The target is a DUF4145 domain-containing protein from Mesorhizobium.

Target sequence: MRESRPFYRVFTVMRYEAAVQQIEAAIAAFHAGQFAVTITLAGAAEDMAPGKASGLWASIRDNPNRLVAENKAWVNRLNETRNWLKHDRAEDTRALVAFEAGVFILRAMDKWEPWTPPMIAFHDLWLSSPKLMRPEDYSPEVEE

Starting binder sequence: VQETLRKLKTEEAKRKYIAKVKRDIKLLKALIEQLDIMIEALKKVTTPSRATADDKIEFAKQLKDFFKQVLKELQ

All structures and outcomes discussed here are computed predictions, plausible but not confirmed by experiment.

## Trial 1: M38L

The substitution M38L replaces a methionine on the binder's second helix that rests against target Phe99. Predicted affinity rises, and the variant becomes the working design. Leu38 keeps the Phe99 contact and also reaches target Val97 and Tyr138. Elsewhere, binder Ile37 meets target Met133, and binder Gln62 forms a hydrogen bond to target Arg77. The branched, less flexible leucine probably suits this hydrophobic patch by extending coverage to Val97.

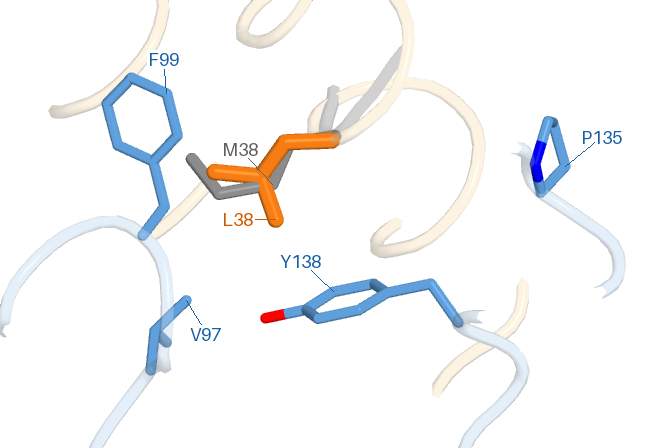
M38L beside target Val97, Phe99, Pro135 and Tyr138, with the old side chain in gray, the new one in orange and target residues in blue. These views use one predicted model apiece and draw its polar contacts as dashes; a bond that most other predictions lack is treated as absent in the text.

## Trial 2: E33Q

Binder Glu33, on helix 2, only grazes target Pro130, and E33Q removes its charge while preserving its size. The change is predicted to be neutral and is not kept. Gln33 has no lasting contact with the target, which suggests that the charge at this position contributes little.

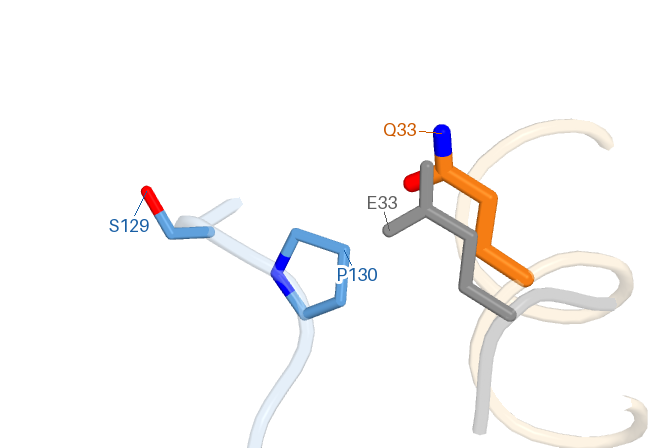
E33Q near target Ser129 and Pro130.

## Trial 3: K44H

Further along helix 2, K44H replaces a binder lysine that has no consistent partner on the target. The variant scores level with the working design, so Lys44 stays. Histidine is equally unengaged, as expected of a position outside the interface.

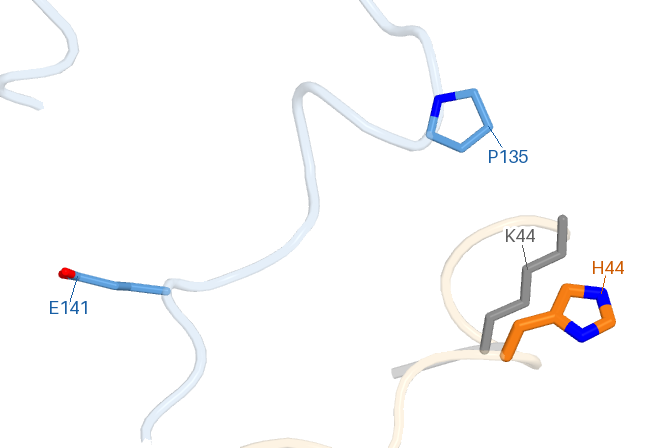
K44H with target Pro135 and Glu141.

## Trial 4: T47H

T47H places a histidine in a binder loop, where Thr47 makes no sustained contact with the target. Predicted affinity is essentially unchanged, and threonine is retained. The larger side chain also finds no partner, apparently because this part of the loop lies too far from the target.

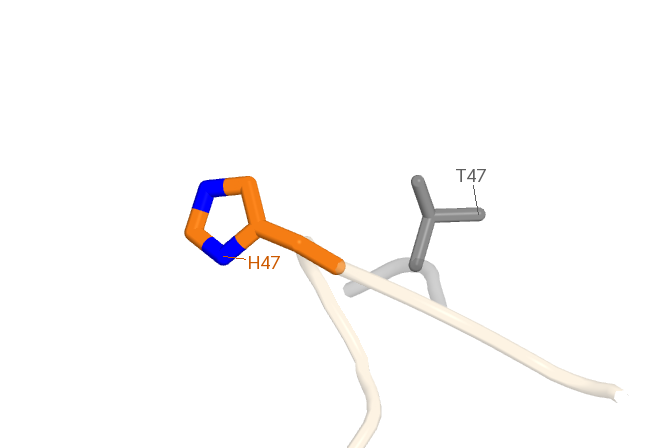
T47H with the old binder superimposed on the new pose and no target residue near enough to be drawn.

## Trial 5: L31W

Binder Leu31, on helix 2, sits among the hydrophobic side chains of target Trp57, Phe99, Leu106 and Trp126. L31W introduces a much larger aromatic group there. The variant scores far below the working design and is discarded.

Trp31 still touches target Trp57, Leu106 and Trp126, but exchanges Phe99 for Leu56. Although binder Gln34 gains a hydrogen bond to target Trp126, binder Leu27 loses target His123, and the backbone hydrogen bond between binder Asp55 and target Arg77 disappears. The indole is probably too bulky for the pocket, with effects that spread to helix 3.

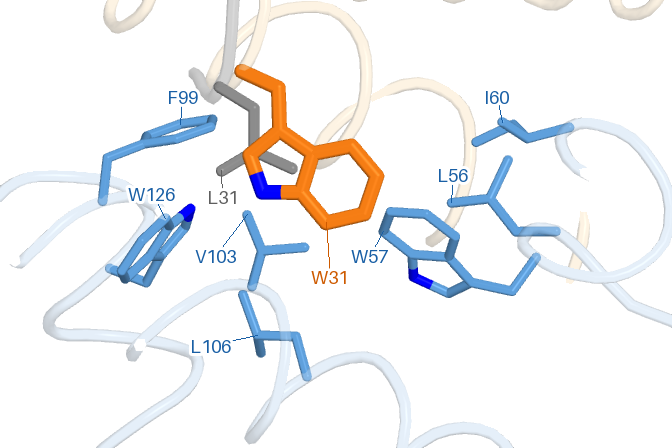
L31W among target Leu56, Trp57, Phe99, Leu106 and Trp126.

## Trial 6: L27S

One helical turn earlier, binder Leu27 lies against target Leu106 and His123. L27S makes this side chain small and polar. Predicted affinity falls sharply, and Leu27 is kept. Ser27 forms a hydrogen bond to His123, but neither it nor binder Leu31 now touches target Leu106. The new bond appears to be poor compensation for the lost burial of nonpolar surface, and serine's weak preference for helices may add to the cost.

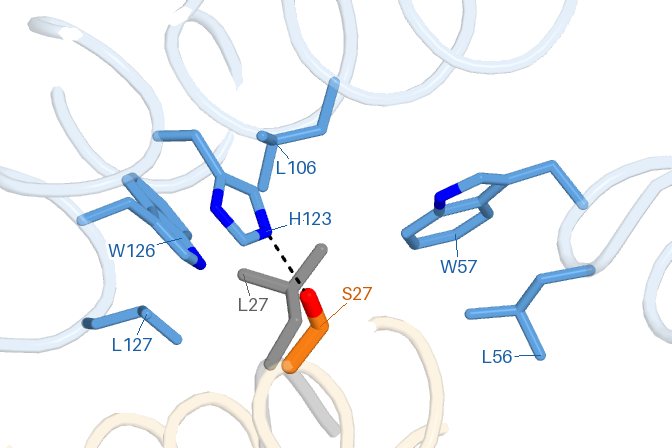
L27S with target Leu106, His123, Trp126 and Leu127.

## Trial 7: L31I

L31I replaces binder Leu31, which contacts target Trp57, Phe99, Leu106 and Trp126, with its isomer. The substitution is predicted to be deleterious, though less so than L31W, and is not adopted. Ile31 keeps the aromatic partners but loses Leu106. Because isoleucine branches closer to the backbone, it probably cannot fill the same part of the pocket. Shape thus seems to matter here even when size and hydrophobicity are conserved.

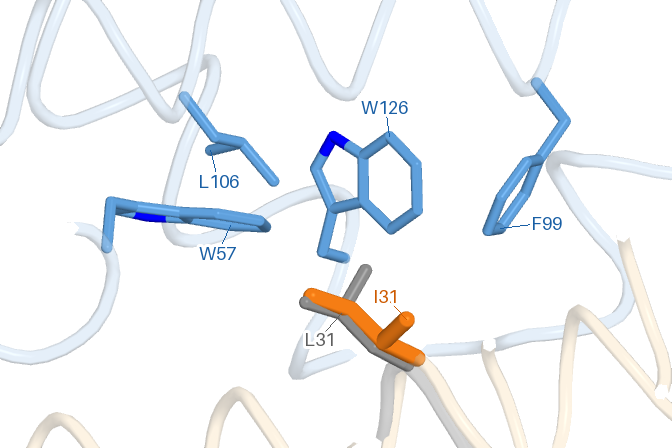
L31I among target Trp57, Phe99, Leu106 and Trp126.

## Trial 8: L27F

L27F puts an aromatic ring where binder Leu27 meets target Leu106 and His123. The change is predicted to be strongly deleterious, and the working design stands. Phe27 retains both partners and adds target Leu56, Trp57 and Leu127. However, binder Leu31 loses target Leu106, and the salt bridge between binder Lys20 and target Asp110 breaks. The ring may win its contacts by displacing the surrounding helix. Together with L27S, this points to a site that accommodates leucine with little latitude in either direction.

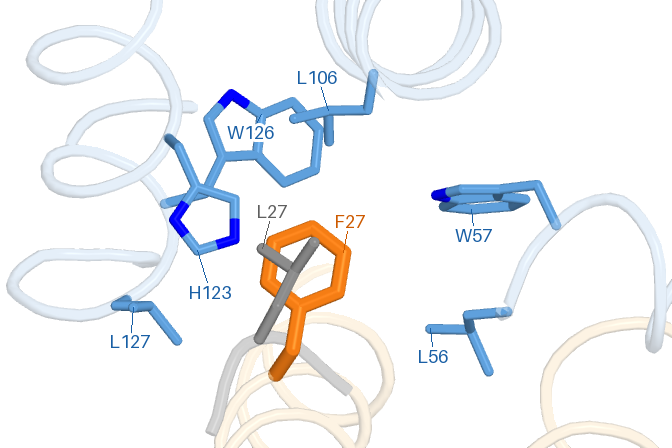
L27F among target Leu56, Trp57, Leu106, His123 and Leu127.

## Trial 9: I37Y

Binder Ile37, on helix 2, lies along target Met133, Arg134 and Pro135, and I37Y exchanges it for tyrosine. The variant scores about the same as the working design and is set aside. Tyr37 contacts target Pro130 and Lys131 instead, so one set of peripheral contacts seems to replace another of similar value. Binder Val70 also picks up target Ser59.

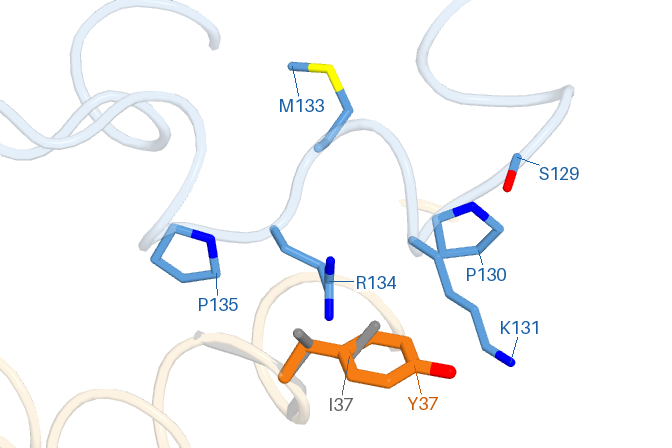
I37Y alongside target Pro130, Lys131, Met133, Arg134 and Pro135.

## Trial 10: A30L

The methyl group of binder Ala30, on helix 2, touches target Leu127. With A30L, which enlarges this side chain, predicted affinity drops steeply, so alanine remains. Leu30 reaches target Pro130 as well as Leu127, but its binder neighbours lose contacts: Leu27 with target His123, Leu31 with target Leu106, and Gln34 with target Trp126. The likely explanation is that the helix approaches the target closely here, and added bulk props it away from the hydrophobic pocket.

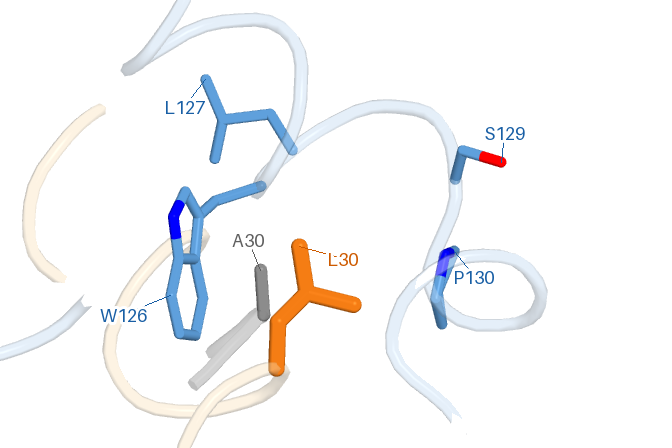
A30L near target Trp126, Leu127, Ser129 and Pro130.

## Trial 11: Q69S

On helix 3, binder Gln69 forms a hydrogen bond to target Asn63, and Q69S shortens the side chain. The predicted effect is neutral, and the substitution is not carried forward. Ser69 only brushes Asn63. The lost bond is probably worth little, as is common for surface hydrogen bonds that water can replace.

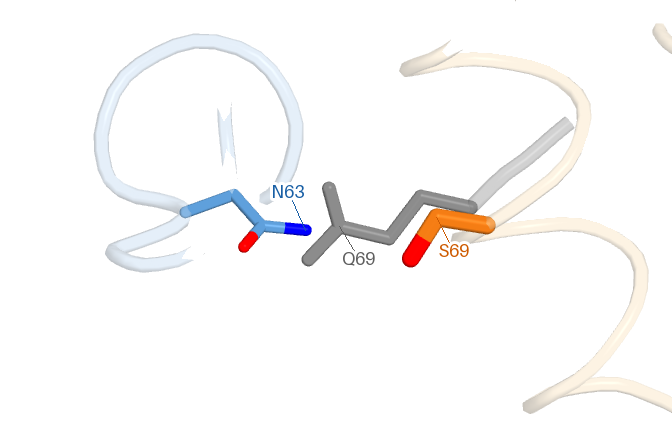
Q69S beside target Asn63.

## Trial 12: A30N

A30N introduces a polar amide where binder Ala30 meets target Leu127. This variant scores below the working design and is dropped. Asn30 makes a hydrogen bond to the backbone of target Trp126. As with A30L, however, binder Leu27 and Leu31 lose target His123 and Leu106, respectively, and here the salt bridge from binder Lys20 to target Asp110 also goes. That polar and nonpolar replacements disturb the same contacts suggests that size is the main constraint.

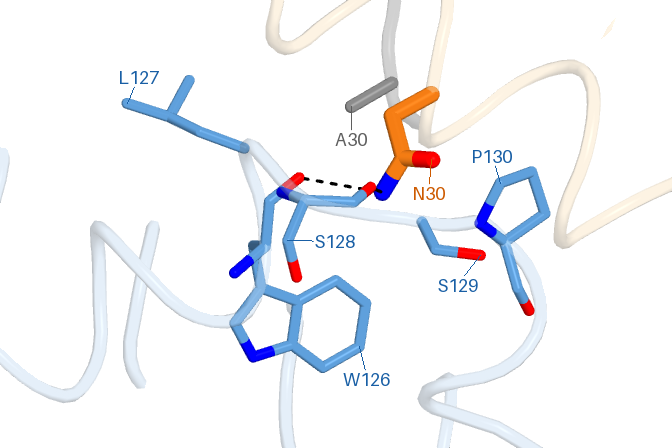
A30N with target Trp126, Leu127, Ser128, Ser129 and Pro130.

## Trial 13: F66A

Binder Phe66, on helix 3, rests against target Asn63 and Trp74, and F66A removes its ring. The substitution is predicted to be beneficial and joins M38L in the working design. Ala66 keeps the Trp74 contact without touching Asn63, while binder Val70 gains target Ser59.

The ring may have crowded this surface, so that alanine lets helix 3 settle more comfortably. The contacts alone do not establish the cause, since the same Ser59 contact appears in trial 9 without benefit.

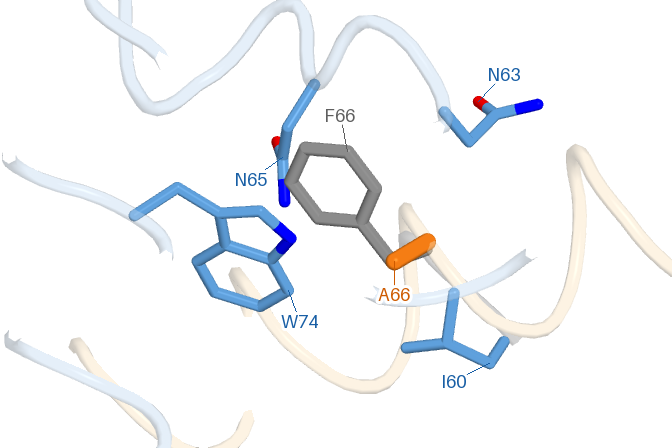
F66A with target Ile60, Asn63, Asn65 and Trp74.

## Trial 14: I37Y with Ala66

I37Y is now applied to the new working design, in which binder Ile37 only skims target Pro130 and Met133. Predicted affinity again holds steady, and isoleucine stays. This time Tyr37 lies against target Arg134. Its different partners in the two backgrounds suggest that the ring has no well-defined pocket.

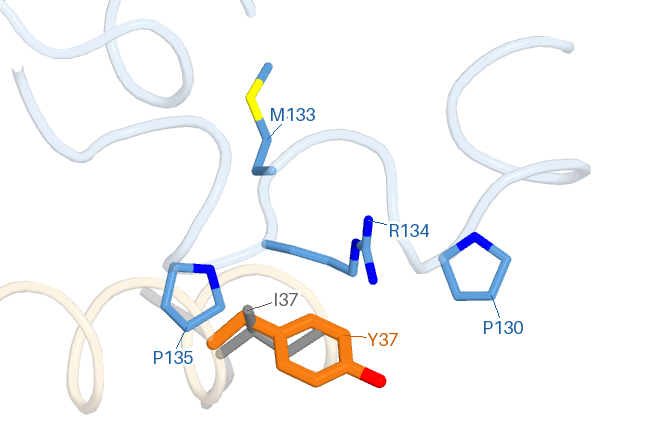
I37Y near target Pro130, Met133, Arg134 and Pro135.

## Trial 15: E33F

E33F substitutes a large hydrophobic residue for binder Glu33, which has no persistent target contact in the working design. The two designs score alike, and Glu33 is retained. Phe33 does not engage the target either, supporting the view that this position faces away from the binding surface.

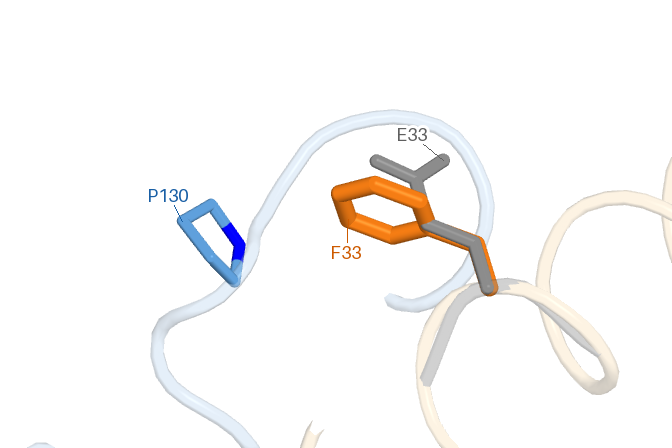
E33F near target Pro130.

## Trial 16: Q69R

Binder Gln69 now makes only glancing contact with target Asn63 and Asn65. Q69R, which adds a positive charge, is predicted to be neutral and is not kept. Arg69 lies near the like charge of target Arg66, and binder Gln34 loses its hydrogen bond to the backbone of target Ser129. Neither change carries an evident cost, and the repulsion may be screened by solvent.

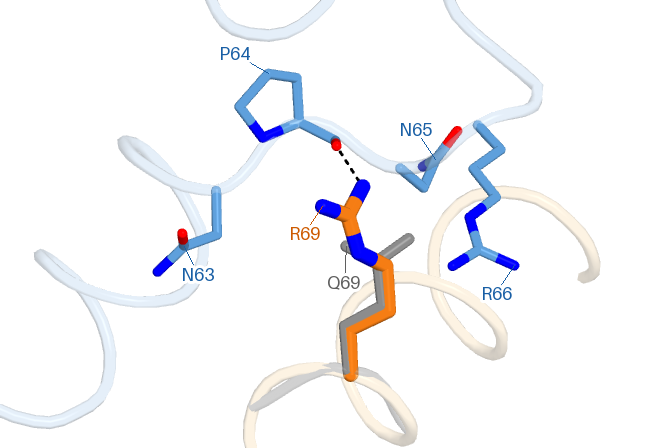
Q69R alongside target Asn63, Pro64, Asn65 and Arg66.

## Trial 17: I37V

I37V trims one carbon from binder Ile37, which lightly touches target Pro130 and Met133. There is no appreciable change in predicted affinity, so the working design remains as it is. Val37 contacts target Pro135. With both a smaller and a larger residue tolerated, this position appears to be only loosely constrained.

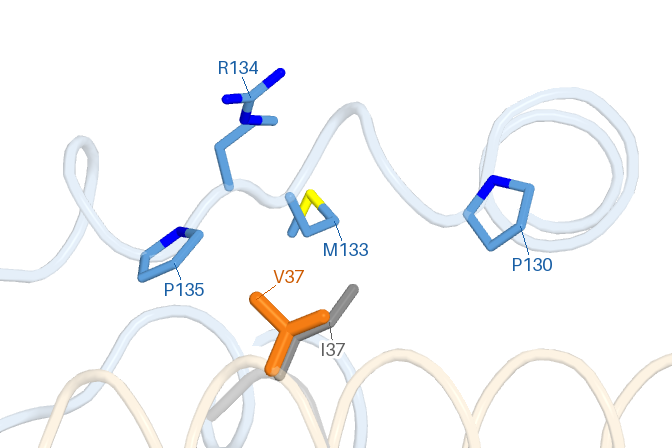
I37V near target Pro130, Met133, Arg134 and Pro135.

## Trial 18: Q69L

Q69L places a nonpolar side chain where binder Gln69 grazes target Asn63 and Asn65. The variant scores on a par with the working design and is not adopted. Leu69 makes only marginal contact with target Asn63 and Pro64. Serine, arginine and leucine all behave much like glutamine here, probably because none engages this target loop closely.

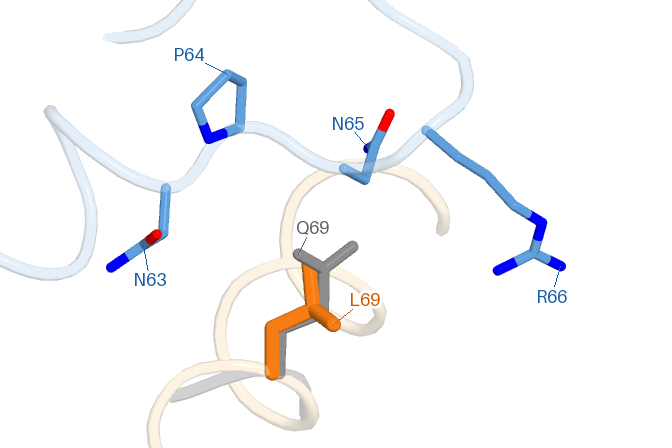
Q69L alongside target Asn63, Pro64, Asn65 and Arg66.

## Trial 19: L38Y

Binder Leu38 contacts target Val97 and Phe99, and L38Y replaces it with tyrosine. The substitution is predicted to be neutral, and leucine is kept. Tyr38 holds on to Val97 but trades Phe99 for target Pro135, while binder Phe59 gains target Glu100. Leucine and tyrosine both reach Val97, which methionine does not, so that contact may underlie their similar performance.

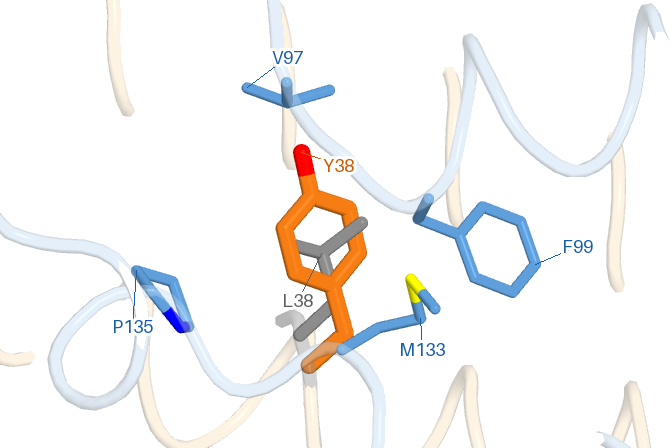
L38Y among target Val97, Phe99, Met133 and Pro135.

## The resulting design

The best design overall carries M38L and F66A. It scores far above the starting design, and its interface is predicted with confidence.

Final binder sequence: VQETLRKLKTEEAKRKYIAKVKRDIKLLKALIEQLDILIEALKKVTTPSRATADDKIEFAKQLKDAFKQVLKELQ

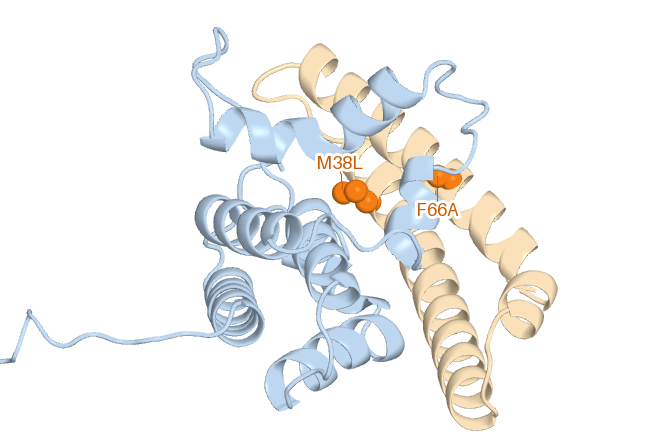
The whole final complex, with the target in pale blue, the binder in pale orange and the side chains changed by M38L and F66A as orange spheres.

## What the target asks of a binder

The predictions favor a closely fitted hydrophobic face on binder helix 2, set against target Trp57, Phe99, Leu106, His123, Trp126 and Leu127. Leucine is preferred at binder positions 27 and 31, and alanine at 30. Position 38 is best served by a side chain that reaches target Val97, as leucine and tyrosine do. On helix 3, alanine is favored over phenylalanine at position 66, opposite target Trp74.

Other contacts belong to the modelled interface, although no trial varies these residues directly. Binder Phe59 and Leu63 lie against target Trp74, and binder Phe67 against target Trp57 and Ile60. Salt bridges join binder Lys20, Arg23, Asp55 and Lys56 to target Asp110, Glu113, Arg77 and Glu100, respectively. Binder positions 33, 37, 44, 47 and 69 accept the substitutions tried but gain nothing from them.

The predictions disfavor phenylalanine or serine at binder position 27, tryptophan or isoleucine at 31, and larger side chains at 30. Several of these substitutions add a contact or a hydrogen bond and still lower predicted affinity, so the fit of the whole helix appears to matter more than the contacts of any one residue.